Client: Which surface does this antibody Fv cover on its target, the RimJ/RimL family protein N-acetyltransferase from Granulicella aggregans?

The target is: MHIRNAKQEDIPHIVRLEHRHEFHTFIGTWPEAKHAKTFADEDSAYLVVEDDEQEVVGYAILLGVASTDQSIELKRVVISAPGQGHGKQLLHFIANRVFNEYKAHRLFLDVYETNPRAKHVYATFGFAVDGVLREAAFRDGHFYSMTLMSILDREYHARHSTGA

The starting design is: VH: QVQLVQSGAEVKKPGASVKVSCKASGYTFLNHAIHWVRQAPGQGLEYMGWILPKYGLTNYAQKFQGRVTMTRDTSISTVYMEVRRLRSDDTAVYYCATSLETTSVWGQGTLVTVSS VL: DIVMTQSPSSLSASVGDRVTITCRASQNGPINVHWYQHEPGKAPKLLIYAADLLGGGVTSRFSGSGSGTDFTLTISTLQPEDFATYYCLQVSKNPFTFGGGTKVDIK

Predicted starting complex, target first:
Amino acid sequence: MHIRNAKQEDIPHIVRLEHRHEFHTFIGTWPEAKHAKTFADEDSAYLVVEDDEQEVVGYAILLGVASTDQSIELKRVVISAPGQGHGKQLLHFIANRVFNEYKAHRLFLDVYETNPRAKHVYATFGFAVDGVLREAAFRDGHFYSMTLMSILDREYHARHSTGA
Amino acid sequence: QVQLVQSGAEVKKPGASVKVSCKASGYTFLNHAIHWVRQAPGQGLEYMGWILPKYGLTNYAQKFQGRVTMTRDTSISTVYMEVRRLRSDDTAVYYCATSLETTSVWGQGTLVTVSS
Amino acid sequence: DIVMTQSPSSLSASVGDRVTITCRASQNGPINVHWYQHEPGKAPKLLIYAADLLGGGVTSRFSGSGSGTDFTLTISTLQPEDFATYYCLQVSKNPFTFGGGTKVDIK
Repeated sequence: MHIRNAKQEDIPHIVRLEHRHEFHTFIGTWPEAKHAKTFADEDSAYLVVEDDEQEVVGYAILLGVASTDQSIELKRVVISAPGQGHGKQLLHFIANRVFNEYKAHRLFLDVYETNPRAKHVYATFGFAVDGVLREAAFRDGHFYSMTLMSILDREYHARHSTGA
Repeated sequence: QVQLVQSGAEVKKPGASVKVSCKASGYTFLNHAIHWVRQAPGQGLEYMGWILPKYGLTNYAQKFQGRVTMTRDTSISTVYMEVRRLRSDDTAVYYCATSLETTSVWGQGTLVTVSS
Repeated sequence: DIVMTQSPSSLSASVGDRVTITCRASQNGPINVHWYQHEPGKAPKLLIYAADLLGGGVTSRFSGSGSGTDFTLTISTLQPEDFATYYCLQVSKNPFTFGGGTKVDIK
């Protein structure tokens, strides 16, 4: 598994991966034009995950990387091959990027109520619950609540590996 | 390349204090906690606490609260762990470590012997 | 404090054996657990982090599993260099705490 900065040519692959049926109730989706616009924004960062054959099998989106509040959002994390530890490895990479390269104070995210597995992964990593966003997402005619979670730089550095 | 080098062995009497140093190199010293772990003869590993050099922020295990002080000198990338009011059961090898996961680097250990 | 109860406290095994060591946390909740190998006179060596991820440079005959309060370290085919003491460590709540250790001896 290899994690790298995305290139513009990755956007169509990201869109195909995002719209796969197995993710339908766990992530939001954006049309390709919104991905292209967000990718070009200096306040955003895209990461892609490649397998050993260099195929794109996952991606992540960070928002607010230039924020003066030093608070970065992990907007989306998608892995197409679950059960191989790729999600945990990607989370460790993201947190290292956020706290050691971007030098943020806070990393936060929201988790759909339909995804208790992701909530558990984040809690085990050290994210704390900030609150519940009541019915904050609308998807396929249904409203979903989301759990807002965050980890602070001092909490990260007390628990996790040094960056290279 | 990441390296932790600890100060040498010490022999102390009960009631004294000991201050063990741990000098770090090969990484960004300010941004990562240094952890302290000890092992008494015939015993298991015992977690003592951590210091985050950037803020001087510390956390001590309850057993050591009030007797242990961790400090740092950022100009020489060094942390210090001091145990006061030593007892014979503080005889142990004391280790510092940079991280507890992925690439875990430990100091060589410092034997502290407390005897009358 | 979270108490990590490790079992067995010791075992005897032969080269080639499959070895299983368990660790149980005293409190419910998300528990992040690491596994260490320790030989007296040497610094501890990380084997497994985040319950099931292999440490850097660690042979794949070591594996970890578990969630909730119950965690397992497995050595699939014991080798001569694996006779050591093994520790779990929880890093979820301060203070971090080690299990009592499992000494693996030659039979």

Consultant: It covers the C-terminal helix and tail, around Asp153 to Thr162, and neighboring helices bearing Lys88, His92 and Thr124. Every structure and outcome here is predicted, not measured. Numbering is sequential along each chain; antibody residues are marked heavy or light, and the rest are the target's.

Client: What does the first trial, heavy Thr102Ser + light Ile31Leu + light Phe96Tyr, do?

Consultant: Predicted binding is weaker than for the start, our baseline. Heavy Thr102 in CDR-H3 hydrogen-bonds to Ser161, and light Phe96 in CDR-L3 rests against Arg159. The variant has no reliable placement, so its contacts offer no explanation.

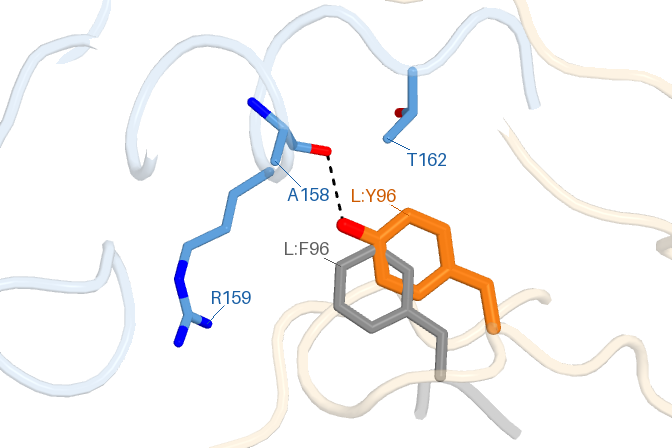
Light Phe96Tyr near Ala158 and Arg159, with the old side chain gray, the new one orange and target residues blue. These views use one predicted model apiece and draw its polar contacts as dashes; the text follows the consensus of the predictions, so the two can differ.

Client: And heavy Asn31Thr + heavy Ser99Asn + light Tyr49Gln?

Consultant: It ranks lower. In the baseline, heavy Asn31 in CDR-H1 makes a backbone hydrogen bond with His157, and framework light Tyr49 lies against His92. Losing that ring could matter, but the variant's position is too uncertain to tell.

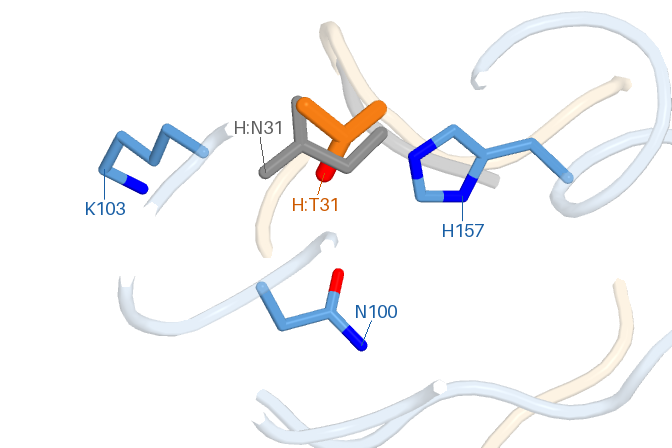
Heavy Asn31Thr near Lys103 and His157.

Client: What about heavy Ala33Thr + light Pro30Thr + light Ser92Phe?

Consultant: Predicted affinity falls. Light Pro30 in CDR-L1 sits against Ala123 and Thr124, while heavy Ala33 and light Ser92 graze the C-terminal helix. Larger residues may crowd it, though no dependable complex emerges to show this.

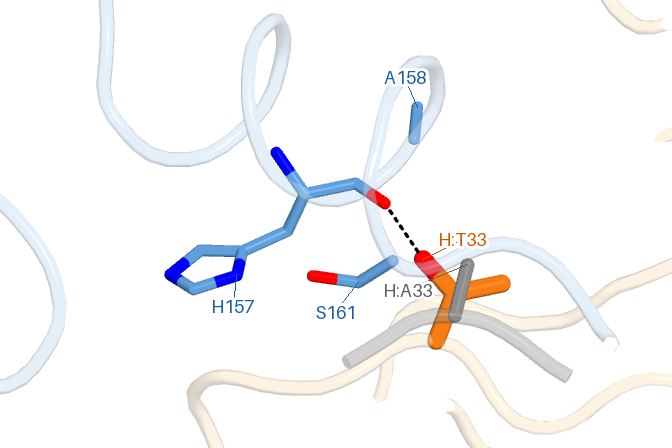
Heavy Ala33Thr near His157 and Ala158.

Client: How does heavy Glu101Asp + light Asn32Asp fare?

Consultant: It is expected to enhance affinity greatly and becomes the baseline. The shorter acid in CDR-H3 gives up a hydrogen bond to His92, keeps one to His160 and bonds more extensively with Ser161. Light Asp32 stays against Thr124 and adds a salt bridge to Arg159. Either substitution, or both, could be responsible.

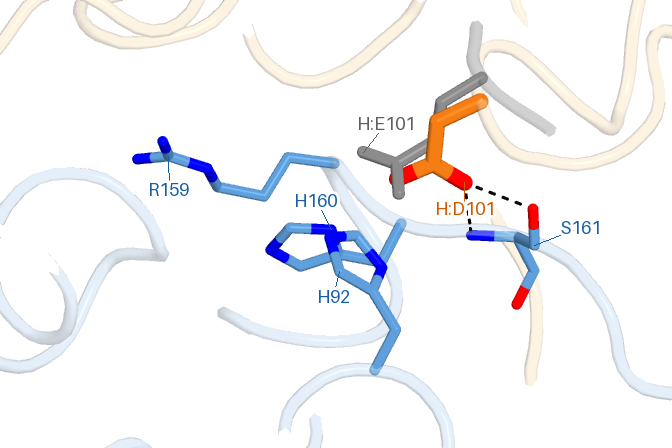
Heavy Glu101Asp near His92, His160 and Ser161.

Client: What of heavy His32Ser alone?

Consultant: It comes out ahead in the prediction and is carried forward. The CDR-H1 histidine hydrogen-bonds to the target's Asn100 and leans on Thr162, whereas serine only brushes the tail. Light Phe96 also loses contact with Arg159. These losses don't explain the gain; perhaps a smaller residue accommodates the tail better.

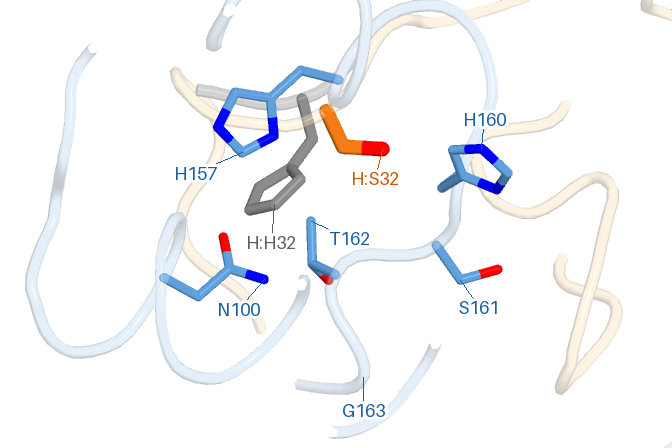
Heavy His32Ser near Asn100 and Thr162.

Client: Then light Pro30Ala?

Consultant: Predicted affinity is essentially unchanged, and the baseline stays. Alanine meets Ala123 and Thr124 as proline does, suggesting a small nonpolar side chain suffices.

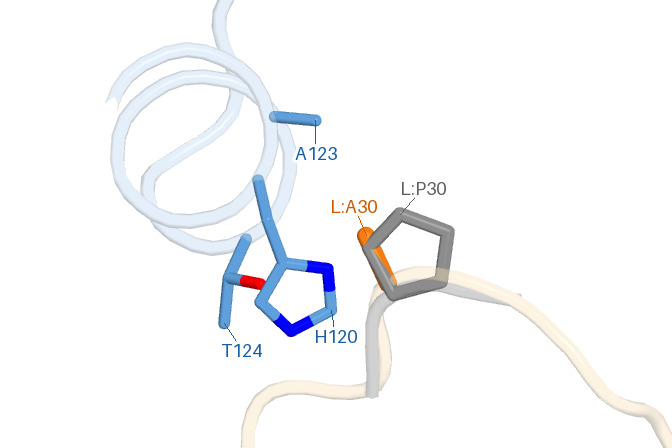
Light Pro30Ala near Ala123 and Thr124.

Client: And heavy Tyr27Glu + heavy Trp50Phe + light Pro30Gly?

Consultant: This is expected to reduce affinity. Heavy Glu27 loses the tyrosine's contact with Ala164, and light Gly30, lacking a side chain, only skims Thr124. Heavy Phe50 still covers Ala158. Salt bridges from heavy Lys54 to Asp153 and light Asp32 to Arg159 also disappear, so the cause is unclear.

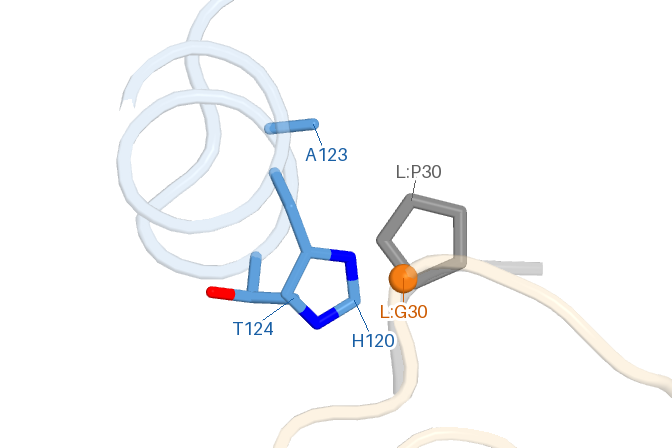
Light Pro30Gly near His120, Ala123 and Thr124.

Client: What happens with heavy Tyr55Gln + light Gly55Ala?

Consultant: It ranks about level and is not kept. In CDR-H2, glutamine gives up the tyrosine's hydrogen bond to Asp153 and most contact with Arg154. New contacts, heavy Leu52 with Ala158 and heavy Thr102 with His92, may compensate. Light position 55 has no lasting target contact either way.

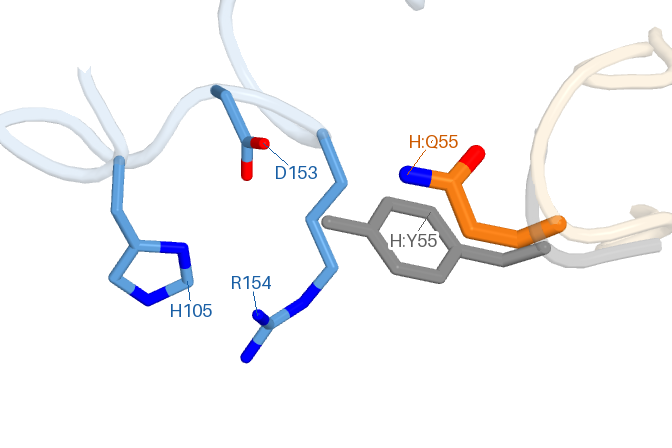
Heavy Tyr55Gln near Asp153 and Arg154.

Client: How about heavy Asn31Asp + heavy Tyr55Gln + heavy Ser99Gly?

Consultant: Predicted binding is stronger, making this the baseline. Heavy Asp31 keeps the backbone bond to His157 and adds a salt bridge to Lys103. Heavy Gln55 again sheds contacts. Heavy Gly99 hardly reaches Ser161, but neighboring heavy Leu100 gains a backbone hydrogen bond to it. The new charge or a more flexible loop might help; neither is isolated.

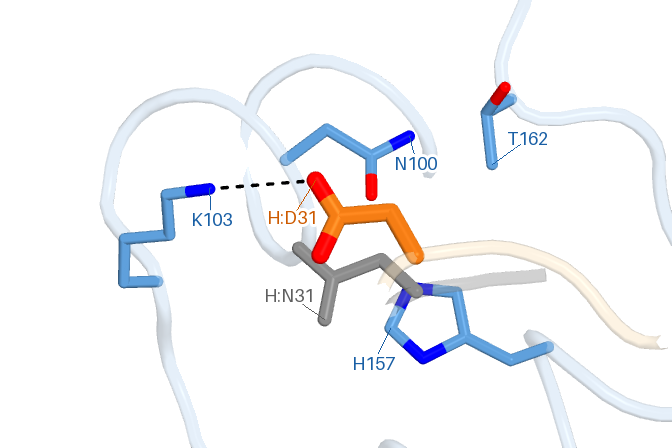
Heavy Asn31Asp near Lys103, His157 and Thr162.

Client: What does reversing that charge with heavy Asp31Arg do?

Consultant: Predicted affinity holds about steady, so aspartate stays. Arginine trades the Lys103 salt bridge for one with Asp153, bonds to the backbone of the target's Phe99 and retains the backbone bond to His157. With partners of both charges nearby, either sign seems acceptable.

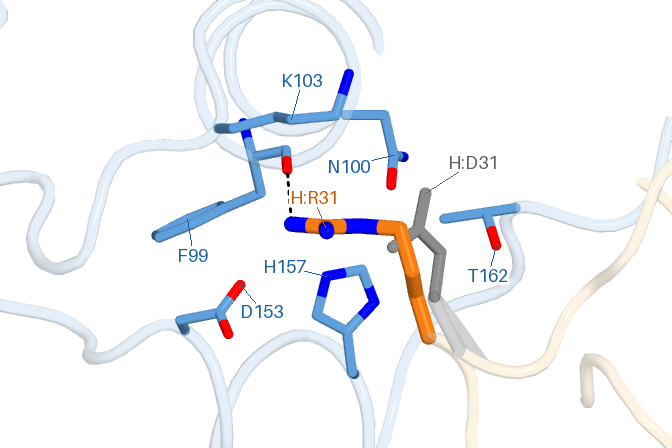
Heavy Asp31Arg near Phe99, Lys103, Asp153 and His157.

Client: And heavy Thr102Asn + heavy Thr103Gln + light Ile31Tyr?

Consultant: The variant comes out behind in the prediction. The CDR-H3 replacements lose contact with His92 and a backbone bond to Ser161, while light Tyr31, like isoleucine, only grazes Thr124. The heavy Leu100 bond and the Arg159 salt bridge go too, suggesting a looser hold on the C-terminus.

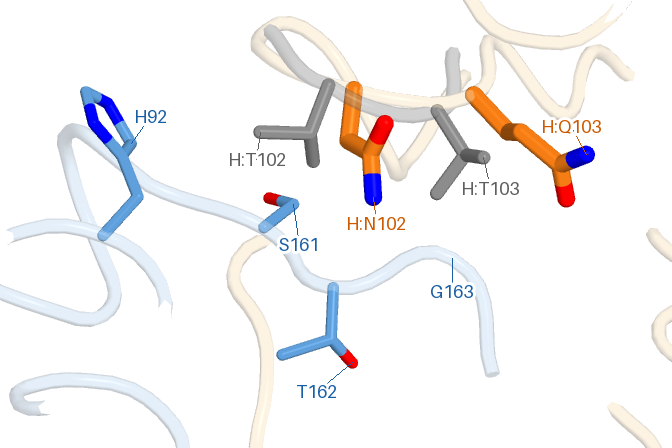
Heavy Thr102Asn + heavy Thr103Gln near His92, Ser161 and Gly163.

Client: What about light Asp32Tyr + light Val91Ile?

Consultant: Predicted affinity falls sharply. Tyrosine hydrogen-bonds to His92 and touches Thr124, Phe125 and His160, but forfeits the Arg159 salt bridge. In CDR-L3, isoleucine rests on Arg159 without valine's backbone bond to it. Added bulk apparently cannot replace these polar links.

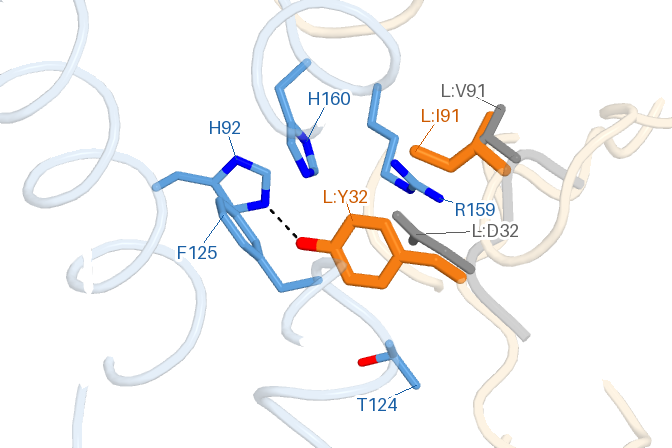
Light Asp32Tyr + light Val91Ile near His92, Thr124 and Arg159.

Client: How does heavy Ser32Asp + heavy Ala33Asp compare?

Consultant: It ranks far lower, with no trustworthy binding arrangement. In the baseline, heavy Ser32 touches Thr162, and heavy Ala33 fits against Ala158 while pairing backbones with His157. Burying two carboxylates there is plausibly costly.

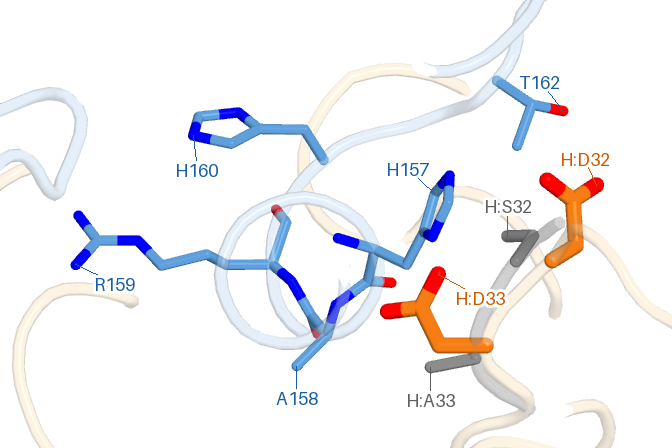
Heavy Ser32Asp + heavy Ala33Asp, overlaid on the baseline's pose, near His157, Ala158 and Thr162.

Client: And heavy Asp31Gln?

Consultant: Predicted binding is much the same, leaving the baseline in place. Glutamine loses the Lys103 salt bridge but hydrogen-bonds to His157 and lies against it. Charge therefore looks dispensable here.

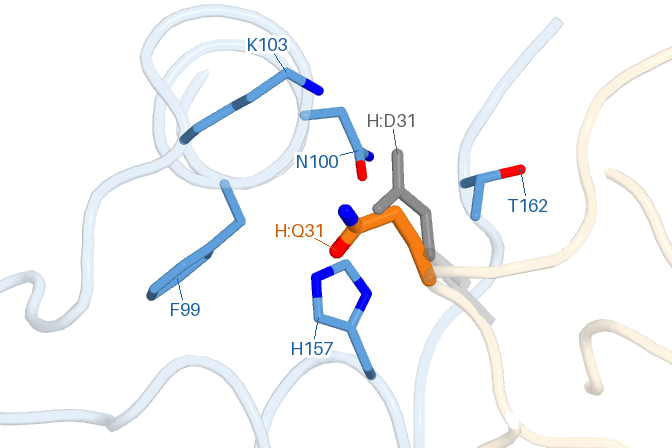
Heavy Asp31Gln near Lys103 and His157.

Client: What comes of heavy Asp31Asn + heavy Leu52Trp?

Consultant: It is expected to reduce affinity greatly. Asparagine swaps the Lys103 bridge for a hydrogen bond to Asn100. Tryptophan in CDR-H2 reaches Asp153 but loses leucine's contact with Ala158, and the Arg159 salt bridge breaks. Since neutral glutamine is tolerated at heavy 31, the bulky ring is the likelier cause, though unproven.

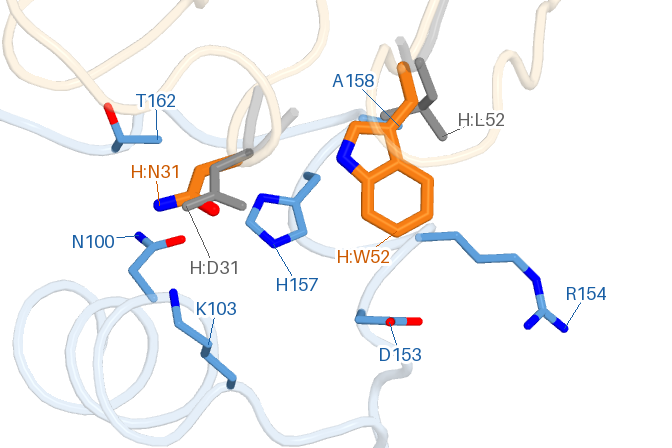
Heavy Asp31Asn + heavy Leu52Trp near Asn100, Asp153, Arg154 and Ala158.

Client: What about heavy Asp101Thr?

Consultant: Predicted binding is weaker. Threonine loses aspartate's hydrogen bonds to His160 and Ser161, and heavy Ala33 and heavy Thr102 lose their contacts too. The carboxylate, able to accept several hydrogen bonds, probably anchors the tail.

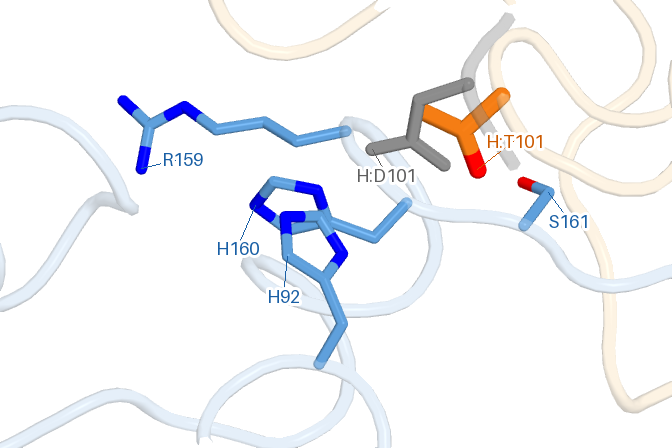
Heavy Asp101Thr near His160 and Ser161.

Client: And heavy Asp31Asn + light Phe96Pro?

Consultant: It comes out far behind in the prediction. Asparagine makes backbone bonds with His157 and Thr162 but no salt bridge. Proline loses phenylalanine's contact with Arg159, and light Asp32's bridge to that arginine vanishes. Disturbing Arg159 is a plausible cause, although asparagine's share is unknown.

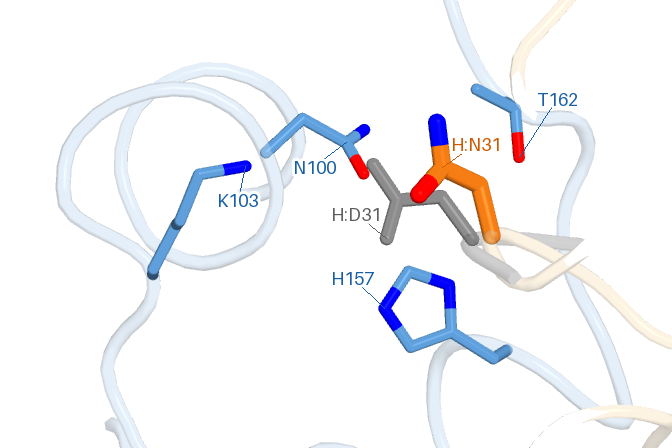
Heavy Asp31Asn near Lys103, His157 and Thr162.

Client: Which design is best overall?

Consultant: The one carrying heavy Asn31Asp + heavy His32Ser + heavy Tyr55Gln + heavy Ser99Gly + heavy Glu101Asp + light Asn32Asp. It ranks far higher than the start, with a confidently predicted interface.

Its sequence is: VH: QVQLVQSGAEVKKPGASVKVSCKASGYTFLDSAIHWVRQAPGQGLEYMGWILPKQGLTNYAQKFQGRVTMTRDTSISTVYMEVRRLRSDDTAVYYCATGLDTTSVWGQGTLVTVSS VL: DIVMTQSPSSLSASVGDRVTITCRASQNGPIDVHWYQHEPGKAPKLLIYAADLLGGGVTSRFSGSGSGTDFTLTISTLQPEDFATYYCLQVSKNPFTFGGGTKVDIK

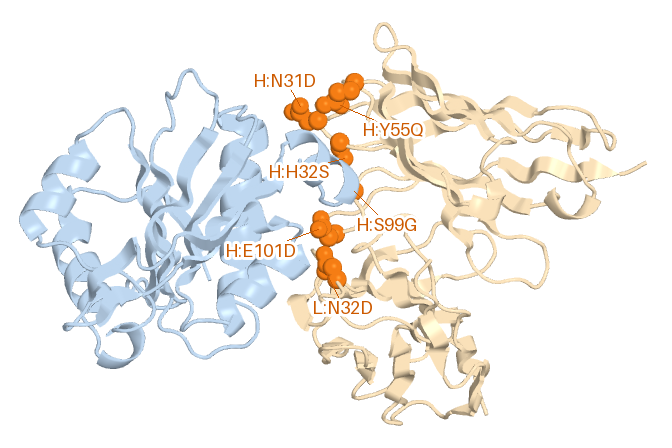
The whole final complex, with the target pale blue, the binder pale orange and side chains differing from the start as orange spheres.

Client: So what does this target want from a binder?

Consultant: The predictions favor a close polar grip on His157 through Thr162. That means aspartate at heavy 101 for His160 and Ser161, supported by CDR-H3 backbone bonds, and aspartate at light 32 for Arg159, supported by light Val91 and light Phe96. Every variant seen to lose that salt bridge ranks lower, though each carries several substitutions.

They also favor small, uncharged residues at heavy 32 and 33, leucine at heavy 52, and proline or alanine at light 30. Heavy 31 accepts aspartate, arginine or glutamine. Light Tyr49 against His92, light Asp52 paired with Lys88 and light Leu53 beside it persist, though none is tested alone.

Avoid removing the acid at heavy 101 and, on evidence from combined substitutions, paired acids at heavy 32 and 33, large rings at heavy 52 or light 32, and proline at light 96.